Interviewer: The most distinctive residue at this site is a tryptophan, set in a loop of the target where a binder can reach it. The target is low molecular weight phosphotyrosine protein phosphatase 1 from Endopterygota, an enzyme that removes phosphate from tyrosines. The binder is a nanobody. Here are the two chains, each numbered straight along the sequence as shown, not by an antibody scheme.

Target sequence: MVRKVLMICLGNICRSPIAEVVMVDTLEKANVKDVEVDSAAIGGWHVGNRADPRAISTLQKHGLKCTHIVRQIRKQDFSEFDYIFGMDEDNMSELRRLAPKGSKAELLMLGDFGLEKKNRIIEDPYYERGAEGFETAYQQCVVACAAFMKERLQK

Starting nanobody: QVQLQESGGGLVQSGGSLRLSCAASRNLKLYATVGWYRQAPGNQRELVASIEYDGSTKYVDSVKGRFTISRDIAENTVYLQMNSLNPEDTAVYYCKGALWLDFDLEDYWGKGTQVTVSS

Structure prediction before any mutation:
Amino acid sequence: MVRKVLMICLGNICRSPIAEVVMVDTLEKANVKDVEVDSAAIGGWHVGNRADPRAISTLQKHGLKCTHIVRQIRKQDFSEFDYIFGMDEDNMSELRRLAPKGSKAELLMLGDFGLEKKNRIIEDPYYERGAEGFETAYQQCVVACAAFMKERLQK
Amino acid sequence: QVQLQESGGGLVQSGGSLRLSCAASRNLKLYATVGWYRQAPGNQRELVASIEYDGSTKYVDSVKGRFTISRDIAENTVYLQMNSLNPEDTAVYYCKGALWLDFDLEDYWGKGTQVTVSS
């Protein structure tokens, strides 16, 4: 049985592509099979683009490649995915509004896994001038994805 | 919940000014458009001004040069500055939002705020 994980942020160019790539890497390193990972946006204005160059560069520094093409979340995602992750409270509020009644997807905040309470929000780094916020988001994703995998995906 | 709440209405003399505020419960970047509408007794609700996600604005001819729509994304608030008011501007003013993504394709309305312009 294939489990499906969807990473969501506002624009799908910064946080959710990092989370997607980190989740895939985490699963591969733990030899966890039959898990598919994707990411998508709540907003539509970056659809068709690649991730932010700072997100790509941050992942490259850690030996990871990002080839994701931005897409918007769909109604069908709520029935196709087992887990849908937001990065912050605004994401969670929108996911709860969008989810059809009776959909199977479990709506979770990624930072609720493994991170200290003060650091559980994965902040939007888009408007920062440098790459520091992208590195912070990367490190949060490493901790959170590992904790989520151990809690929910490993036998 | 998607909620919009207007404030800033009241009674003002002809020639005066008011600033209306529309506080959004959701991040303003999630809205494709936010607009101000008004309805005088016995009339249909009409667009007054709107602001798009990219900051571009529209105005009905009767308010051009007198009214200015603006927004503060950090405060999740859209404003309508109304100058040179006249009695014909008397109406209930409504804030309306349309989200980028809404599977139900709903428009969201505030409860309205009364503007009364005395002669």
């Amino acid at each position: 049985m294939v489990r499906k994980v969807l990473m969501i942020c506002l624009g799908n160019i910064c946080r959710s592509p990092i989370a997607e790539v980190v989740m895939v890497d985490t699963l591969e390193k733990a030899n966890v099979k039959d898990v598919e990972v994707d990411s998508a946006a709540i907003g539509g204005w970056h659809v068709g683009n690649r991730a932010d160059p700072r997100a790509i560069s941050t992942l490259q520094k850690h030996g990871l490649k990002c080839t994701h093409i931005v897409r918007q979340i769909r109604k069908q995602d709520f029935s196709e995915f087992d887990y849908i992750f937001g990065m912050d409270e605004d994401n969670m509020s929108e996911l709860r509004r969008l989810a059809p009644k009776g959909s199977k997807a479990e709506l979770l905040m990624l930072g609720d896994f493994g991170l200290e309470k003060k650091n559980r929000i994965i902040e939007d780094p888009y408007y920062e001038r440098g790459a520091e916020g992208f590195e912070t988001a990367y490190q949060q994703c490493v901790v959170a994805c590992a904790a989520f995998m151990k809690e929910r995906l490993q036998k | 919940q998607v909620q919009l709440q207007e404030s800033g209405g009241g009674l003002v003399q002809s020639g005066g000014s008011l600033r209306l505020s529309c506080a959004a419960s959701r991040n303003l970047k999630l809205y494709a458009t936010v607009g101000w509408y008004r309805q005088a007794p016995g009339n249909q609700r009409e667009l007054v001004a709107s602001i798009e996600y990219d900051g571009s604005t529209k105005y009905v001819d009767s308010v051009k040069g007198r009214f200015t729509i603006s927004r503060d994304i950090a405060e999740n608030t859209v404003y309508l500055q109304m100058n040179s008011l006249n009695p014909e501007d008397t109406a209930v003013y409504y804030c309306k939002g349309a989200l980028w993504l809404d599977f139900d394709l709903e428009d969201y309305w505030g409860k309205g705020t009364q503007v009364t312009v005395s002669s």

How do they meet?

Designer: That tryptophan is the target's W45. The binder's W100, in CDR3, lies against it, and so does K29, in CDR1. K29 also reaches the target's L10 and Y127, while its neighbour L30 covers L10, I42 and E94. The second landmark is the target's R97, a positive charge on a helix. The binder's D102 forms a salt bridge with it, and L101 gives it a backbone hydrogen bond while its side chain touches Q72 and L98. Next along, F103 sits against R74, K75, F78 and L98. At the other edge, the binder's R26 pairs with E94 and hydrogen-bonds to S93, though it also sits near the like charge of R97. Both the structures and the effects we discuss are what a structure prediction model expects, and real binding may not follow them.

Interviewer: The first step makes three edits to the starting design: R to K at position 26, N to H at position 27 and L to R at position 101. What happens?

Designer: Predicted affinity decreases, so the starting design stays the reference. The model no longer settles on a clear placement, so there are no new contacts to read. What is at stake is R26's pairing with E94 and L101's contact with Q72 and L98; N27 only comes near D90. An arginine at 101 would probably bring unwelcome positive charge towards the target's R97, but the three edits come together and their shares can't be separated.

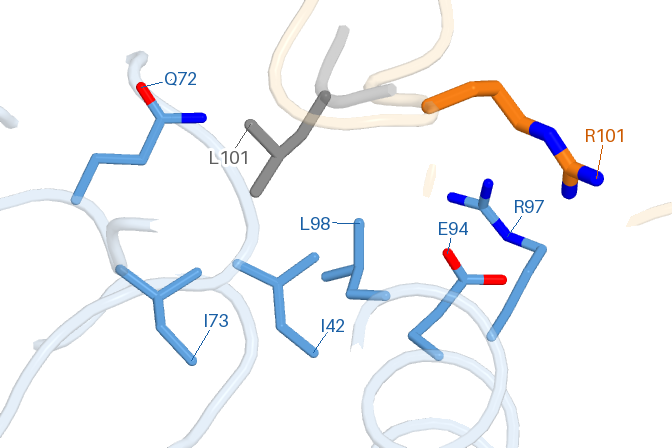
L to R at position 101, near the target's R97, Q72 and L98, with the old side chain in gray, the new one in orange and the target's residues in blue. Only one of the repeated predictions is pictured each time, with dashes for its possible hydrogen bonds; the description keeps to bonds found in a majority of the models.

Interviewer: The next step also has three edits: A to L at position 32, L to A at position 99 and L to E at position 101. How does that compare with the reference?

Designer: This combination is predicted to strengthen binding, and it becomes the new reference. At 101, leucine's contacts with Q72 and L98 give way to a salt bridge between E101 and the target's R97. L32 now comes close to W45, where alanine touched nothing steadily, and A99 gives up only a marginal contact with R97. Elsewhere, N27 gains a hydrogen bond to D90, and Y53, in CDR2, settles against H46 and makes a backbone hydrogen bond to Y127. In exchange, R26 loses its S93 hydrogen bond and its packing against E94, and K29 loses its hydrogen bond to Y127. Opposite charges at 101 and R97 are a likely contributor, though no single edit can take the credit.

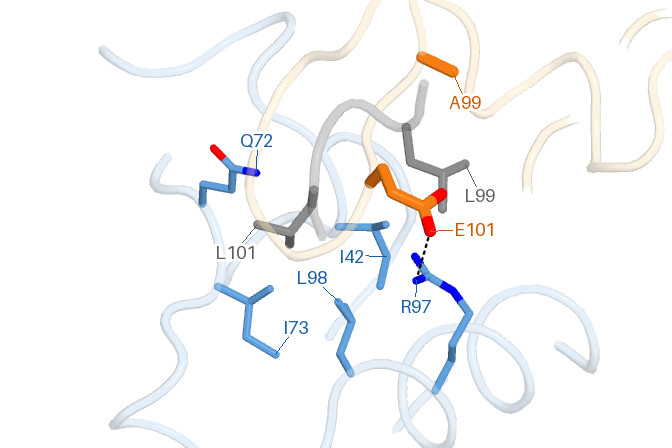
L to E at position 101 and L to A at position 99, beside the target's R97, Q72 and L98.

Interviewer: Now a single edit, D to E at position 102. The charge is the same and the side chain is one carbon longer. Does it matter?

Designer: It is predicted to be very harmful, and the reference stands. D102 holds a salt bridge with the target's R97, and with glutamate there the model finds no placement it trusts. Since the charge is unchanged, the extra length is the likely problem: this spot seems to need a short acid.

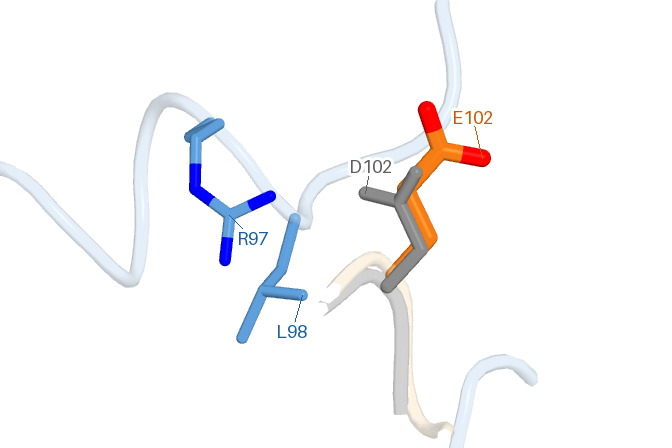
D to E at position 102, facing the target's R97 and L98.

Interviewer: The following step goes back to CDR1, with Y to F at position 31. It removes one hydroxyl group. What is the effect?

Designer: The edit is predicted to be helpful, and F31 joins the reference. The contacts don't explain why. Tyrosine only just reaches the target's W45, and phenylalanine does the same, with no other listed contact changing.

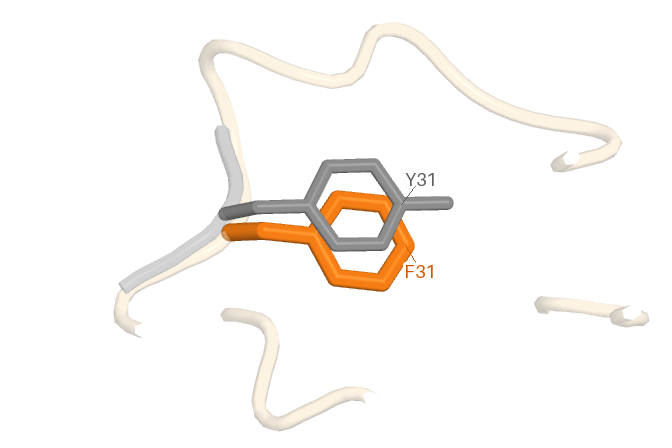
Y to F at position 31, with no target residue close enough to be drawn.

Interviewer: Next door is position 32, where the edit is L to W. Does a larger aromatic side chain help beside the target's tryptophan?

Designer: Predicted affinity decreases sharply, and L32 stays in the reference. W32 does gain real packing against the target's W45, where leucine has only a slight contact. But Y53 comes away from H46, and F103 loses its backbone hydrogen bond to Q72. The bulk of tryptophan probably disturbs the fit around it, costing more than the new contact brings.

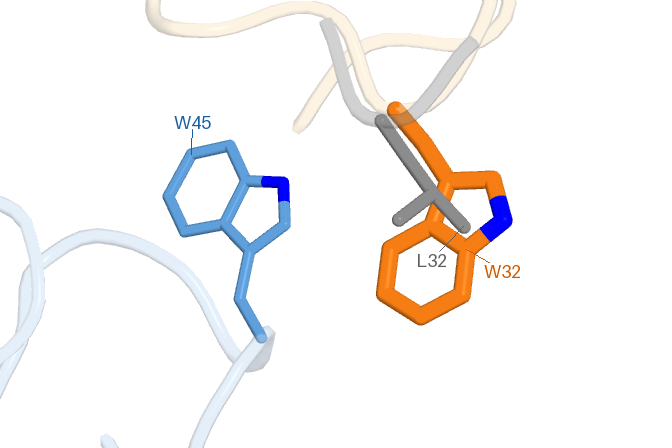
L to W at position 32, next to the target's W45.

Interviewer: The next edit is N to L at position 27, which trades a polar side chain for a greasy one. Where does that leave binding?

Designer: It is predicted to be harmless, with affinity about level, so the reference keeps N27. The asparagine hydrogen-bonds to the target's D90. Leucine can only rest against D90, but K29 now forms a salt bridge with that same aspartate. The new charge pair may make up for the lost hydrogen bond.

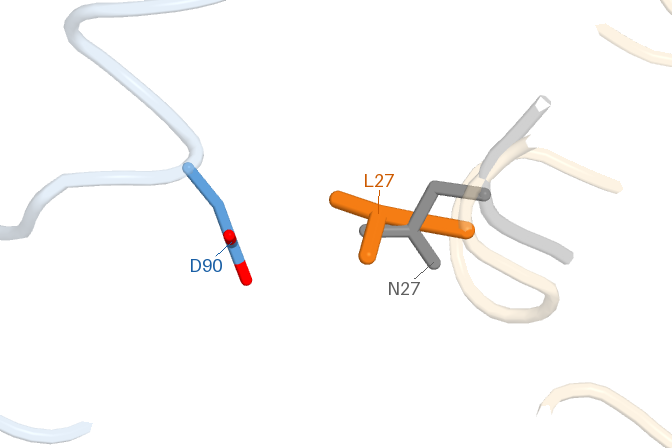
N to L at position 27, beside the target's D90.

Interviewer: One residue earlier, the edit is R to G at position 26, which removes the side chain altogether. What does the model expect?

Designer: It is predicted to weaken binding, and the reference is unchanged. R26 has a salt bridge with the target's E94 and lies against R97, despite the like charge there. Glycine keeps none of this. N27 also loses its hydrogen bond to D90 and F103 its backbone hydrogen bond to Q72, while K29 gains a salt bridge with D90. The missing positive charge opposite E94 is the simplest explanation.

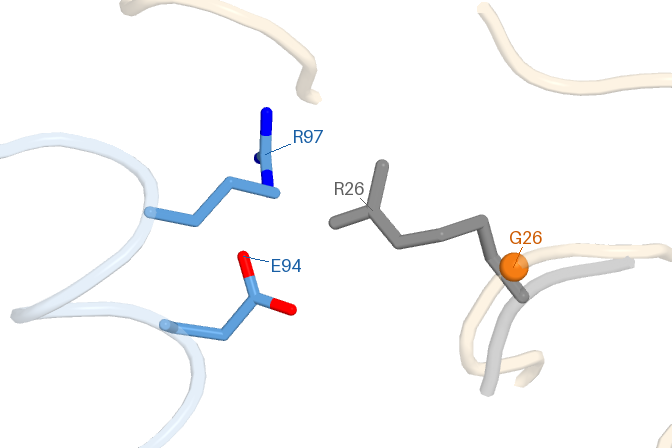
R to G at position 26, near the target's E94 and R97.

Interviewer: This step combines three edits in three loops: F to L at position 31, D to Y at position 54 and W to R at position 100. How does it do?

Designer: Predicted affinity falls a long way, and the reference holds. No clear placement survives. In the reference, W100 covers the target's G43, G44, W45 and Q72, whereas F31 and D54 have only marginal contacts, with W45 and Y127. Replacing a broad aromatic ring with a charged chain at 100 is the likeliest source of damage, but this step can't isolate it.

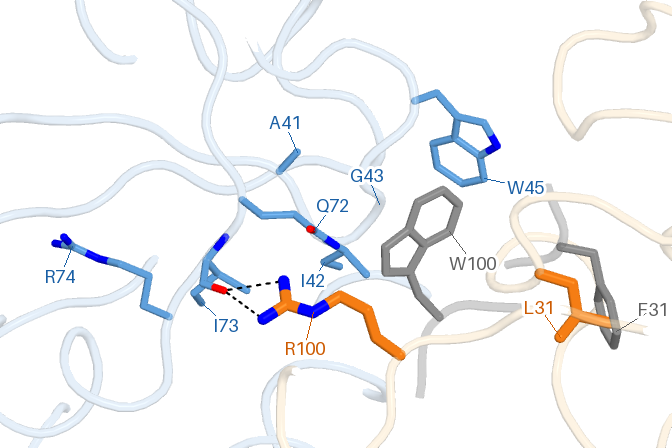
W to R at position 100 and F to L at position 31, around the target's W45, G43 and Q72.

Interviewer: Now a modest trim, L to V at position 30. Is there room for a smaller side chain?

Designer: Not according to the model: the edit is predicted to be harmful, and L30 remains in the reference. Valine still rests against the target's E94, as leucine does. K29 even gains a salt bridge with D90, while F103 loses its backbone hydrogen bond to Q72. The smaller side chain probably fills this spot less well.

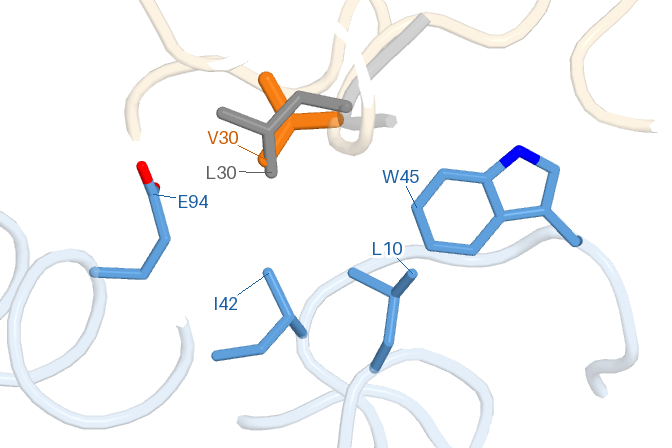
L to V at position 30, near the target's E94, L10 and I42.

Interviewer: The next step has three edits again: F to E at position 31, E to M at position 101 and F to G at position 103. What comes of it?

Designer: It is predicted to weaken binding severely, so the reference carries on as it is. The interface can no longer be placed with confidence. F103 has the most to lose: it lies against the target's I73, R74, K75, F78 and L98, and its backbone hydrogen-bonds to Q72. By comparison, F31 and E101 make only slight contact with W45 and R97. Glycine has no side chain to fill the space left by phenylalanine, which may be the main cost, though the step doesn't separate the three.

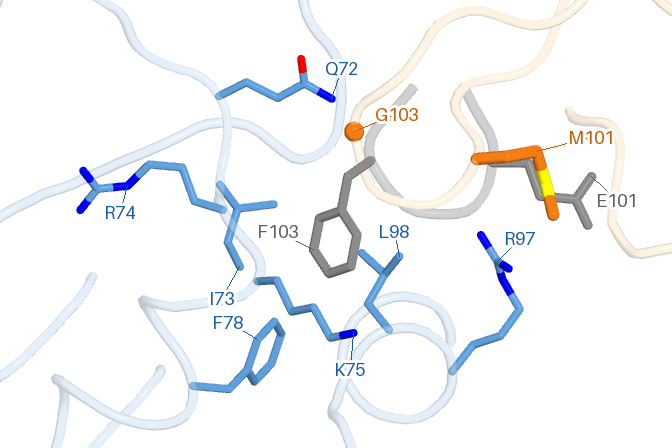
F to G at position 103 and E to M at position 101, laid onto the earlier design's pose, near the target's F78, L98, K75 and R97.

Interviewer: Back to position 32, this time with L to G. If leucine does so little there, can it be removed?

Designer: Predicted affinity drops steeply, and the reference keeps its leucine. The direct contacts explain little of this, since both residues come only marginally close to the target's W45. The one listed loss is F103's backbone hydrogen bond to Q72. Leucine may matter more for supporting the binder's own loop than for touching the target.

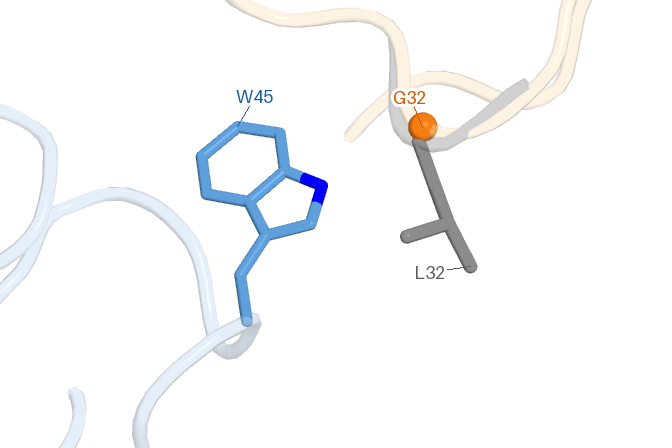
L to G at position 32, beside the target's W45.

Interviewer: Position 30 returns with a larger residue, L to Y. What does the aromatic ring do?

Designer: The edit is predicted to strengthen binding, and Y30 enters the reference. Where leucine rests against the target's E94 alone, tyrosine also covers L10 and I42. K29 gains a salt bridge with D90, and F31 a backbone hydrogen bond to W45. R26 gives up its packing on R97 and N27 its hydrogen bond to D90. The larger aromatic surface probably suits this partly greasy patch.

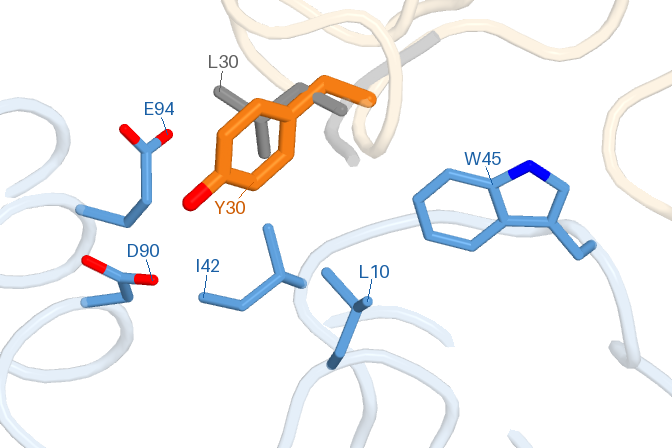
L to Y at position 30, over the target's L10, I42 and E94.

Interviewer: Next comes F to S at position 103, on its own. How much rests on that phenylalanine?

Designer: A great deal: the edit is predicted to be very harmful, and the reference keeps F103. The phenylalanine spans the target's I73, R74, K75, F78 and L98, with its backbone bonded to Q72. With serine, the model can't settle on a placement. A small polar side chain probably can't replace that broad greasy contact.

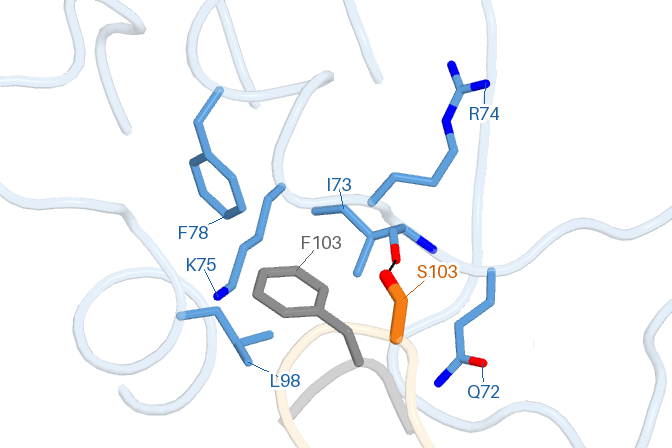
F to S at position 103, near the target's F78, L98, I73 and K75.

Interviewer: Position 26 comes up again, with R to Y. Can an aromatic residue replace the arginine?

Designer: Only in part: predicted affinity decreases, and R26 stays in the reference. Tyrosine hydrogen-bonds to the target's E94 and R97 and lies against R97, so it is hardly idle. But the salt bridge with E94 is gone, and Y53 loses its contact with H46. A neutral side chain probably doesn't make up for the lost charge pair.

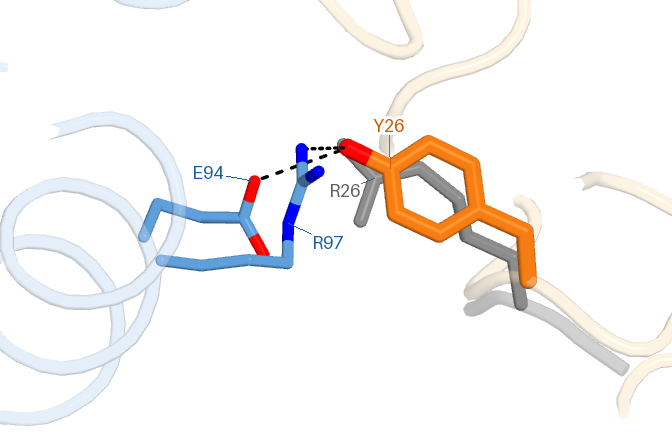
R to Y at position 26, between the target's E94 and R97.

Interviewer: Another triple: Y to H at position 53, D to Y at position 102 and D to H at position 104. What is the result?

Designer: The step is predicted to be very harmful, and the reference does not move. Again no reliable placement emerges. Y53 rests against the target's W45 and H46, D102 holds its salt bridge with R97, and D104 merely approaches Q72. Losing the acid opposite R97 is probably costly, but the other two edits may contribute.

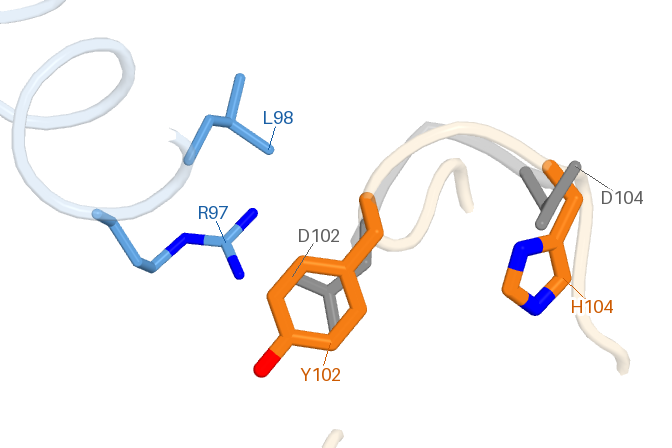
D to Y at position 102 and D to H at position 104, near the target's R97 and L98.

Interviewer: Now E to Y at position 101, which gives up a negative charge beside the target's R97. Is that a loss?

Designer: No, predicted affinity increases, and Y101 becomes part of the reference. In the design it replaces, E101 meets R97 only through a backbone hydrogen bond. Tyrosine keeps that bond and adds packing against R97. Its aromatic ring probably makes better use of the arginine than the acid did, with D102 still supplying the charge pair.

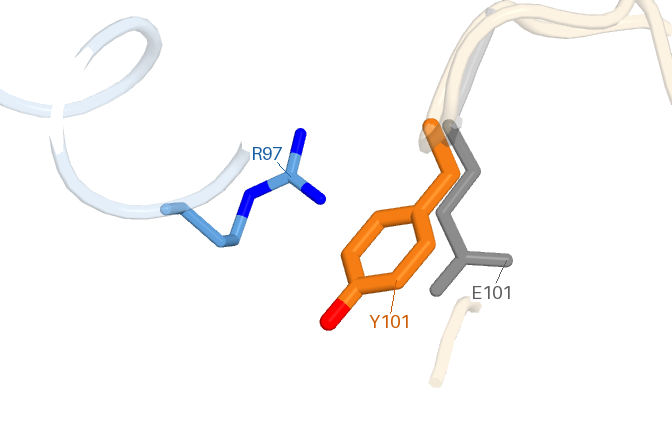
E to Y at position 101, against the target's R97.

Interviewer: Which design is the best overall?

Designer: The one that now carries Y101. Compared with the start it has L to Y at position 30, Y to F at 31, A to L at 32, L to A at 99 and L to Y at 101, and its predicted affinity is far higher.

Best design: QVQLQESGGGLVQSGGSLRLSCAASRNLKYFLTVGWYRQAPGNQRELVASIEYDGSTKYVDSVKGRFTISRDIAENTVYLQMNSLNPEDTAVYYCKGAAWYDFDLEDYWGKGTQVTVSS

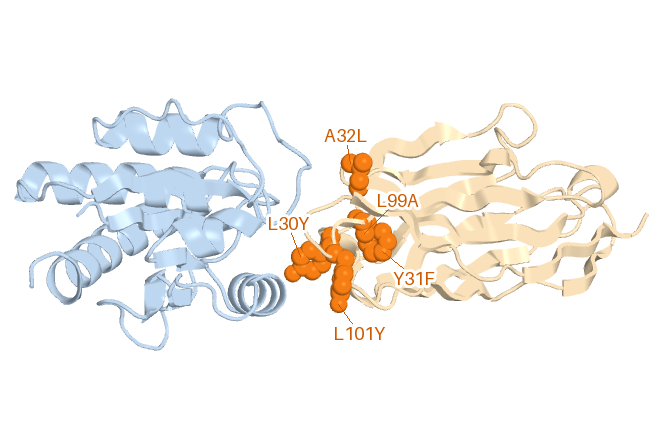
The whole complex, with the target in pale blue, the nanobody in pale orange and the side chains that differ from the start as orange spheres.

Interviewer: So what does this target want from a binder?

Designer: The predictions favor a short acid at position 102 to pair with the target's R97; even glutamate is expected to be costly. Beside it, 103 needs a large greasy aromatic over F78, L98 and their neighbours, and serine there is expected to fail. At 101, tyrosine against R97 is favored over glutamate, while arginine and methionine appear only in combinations that do poorly.

In CDR1, position 26 wants arginine opposite E94, since both glycine and tyrosine are predicted to weaken binding. Position 30 rewards size, with tyrosine ahead of leucine and leucine ahead of valine. Position 32 favors leucine, and both tryptophan and glycine are best avoided, even though tryptophan gains contact. Phenylalanine is preferred to tyrosine at 31, for reasons the contacts don't show. Position 27 is more forgiving, as asparagine and leucine come out about equal.

Some advice is less certain. W100 and Y53 both rest against W45, which argues for keeping these aromatics, but they are replaced only alongside other edits. K29 is never changed, so its salt bridge with D90 looks useful but remains untested.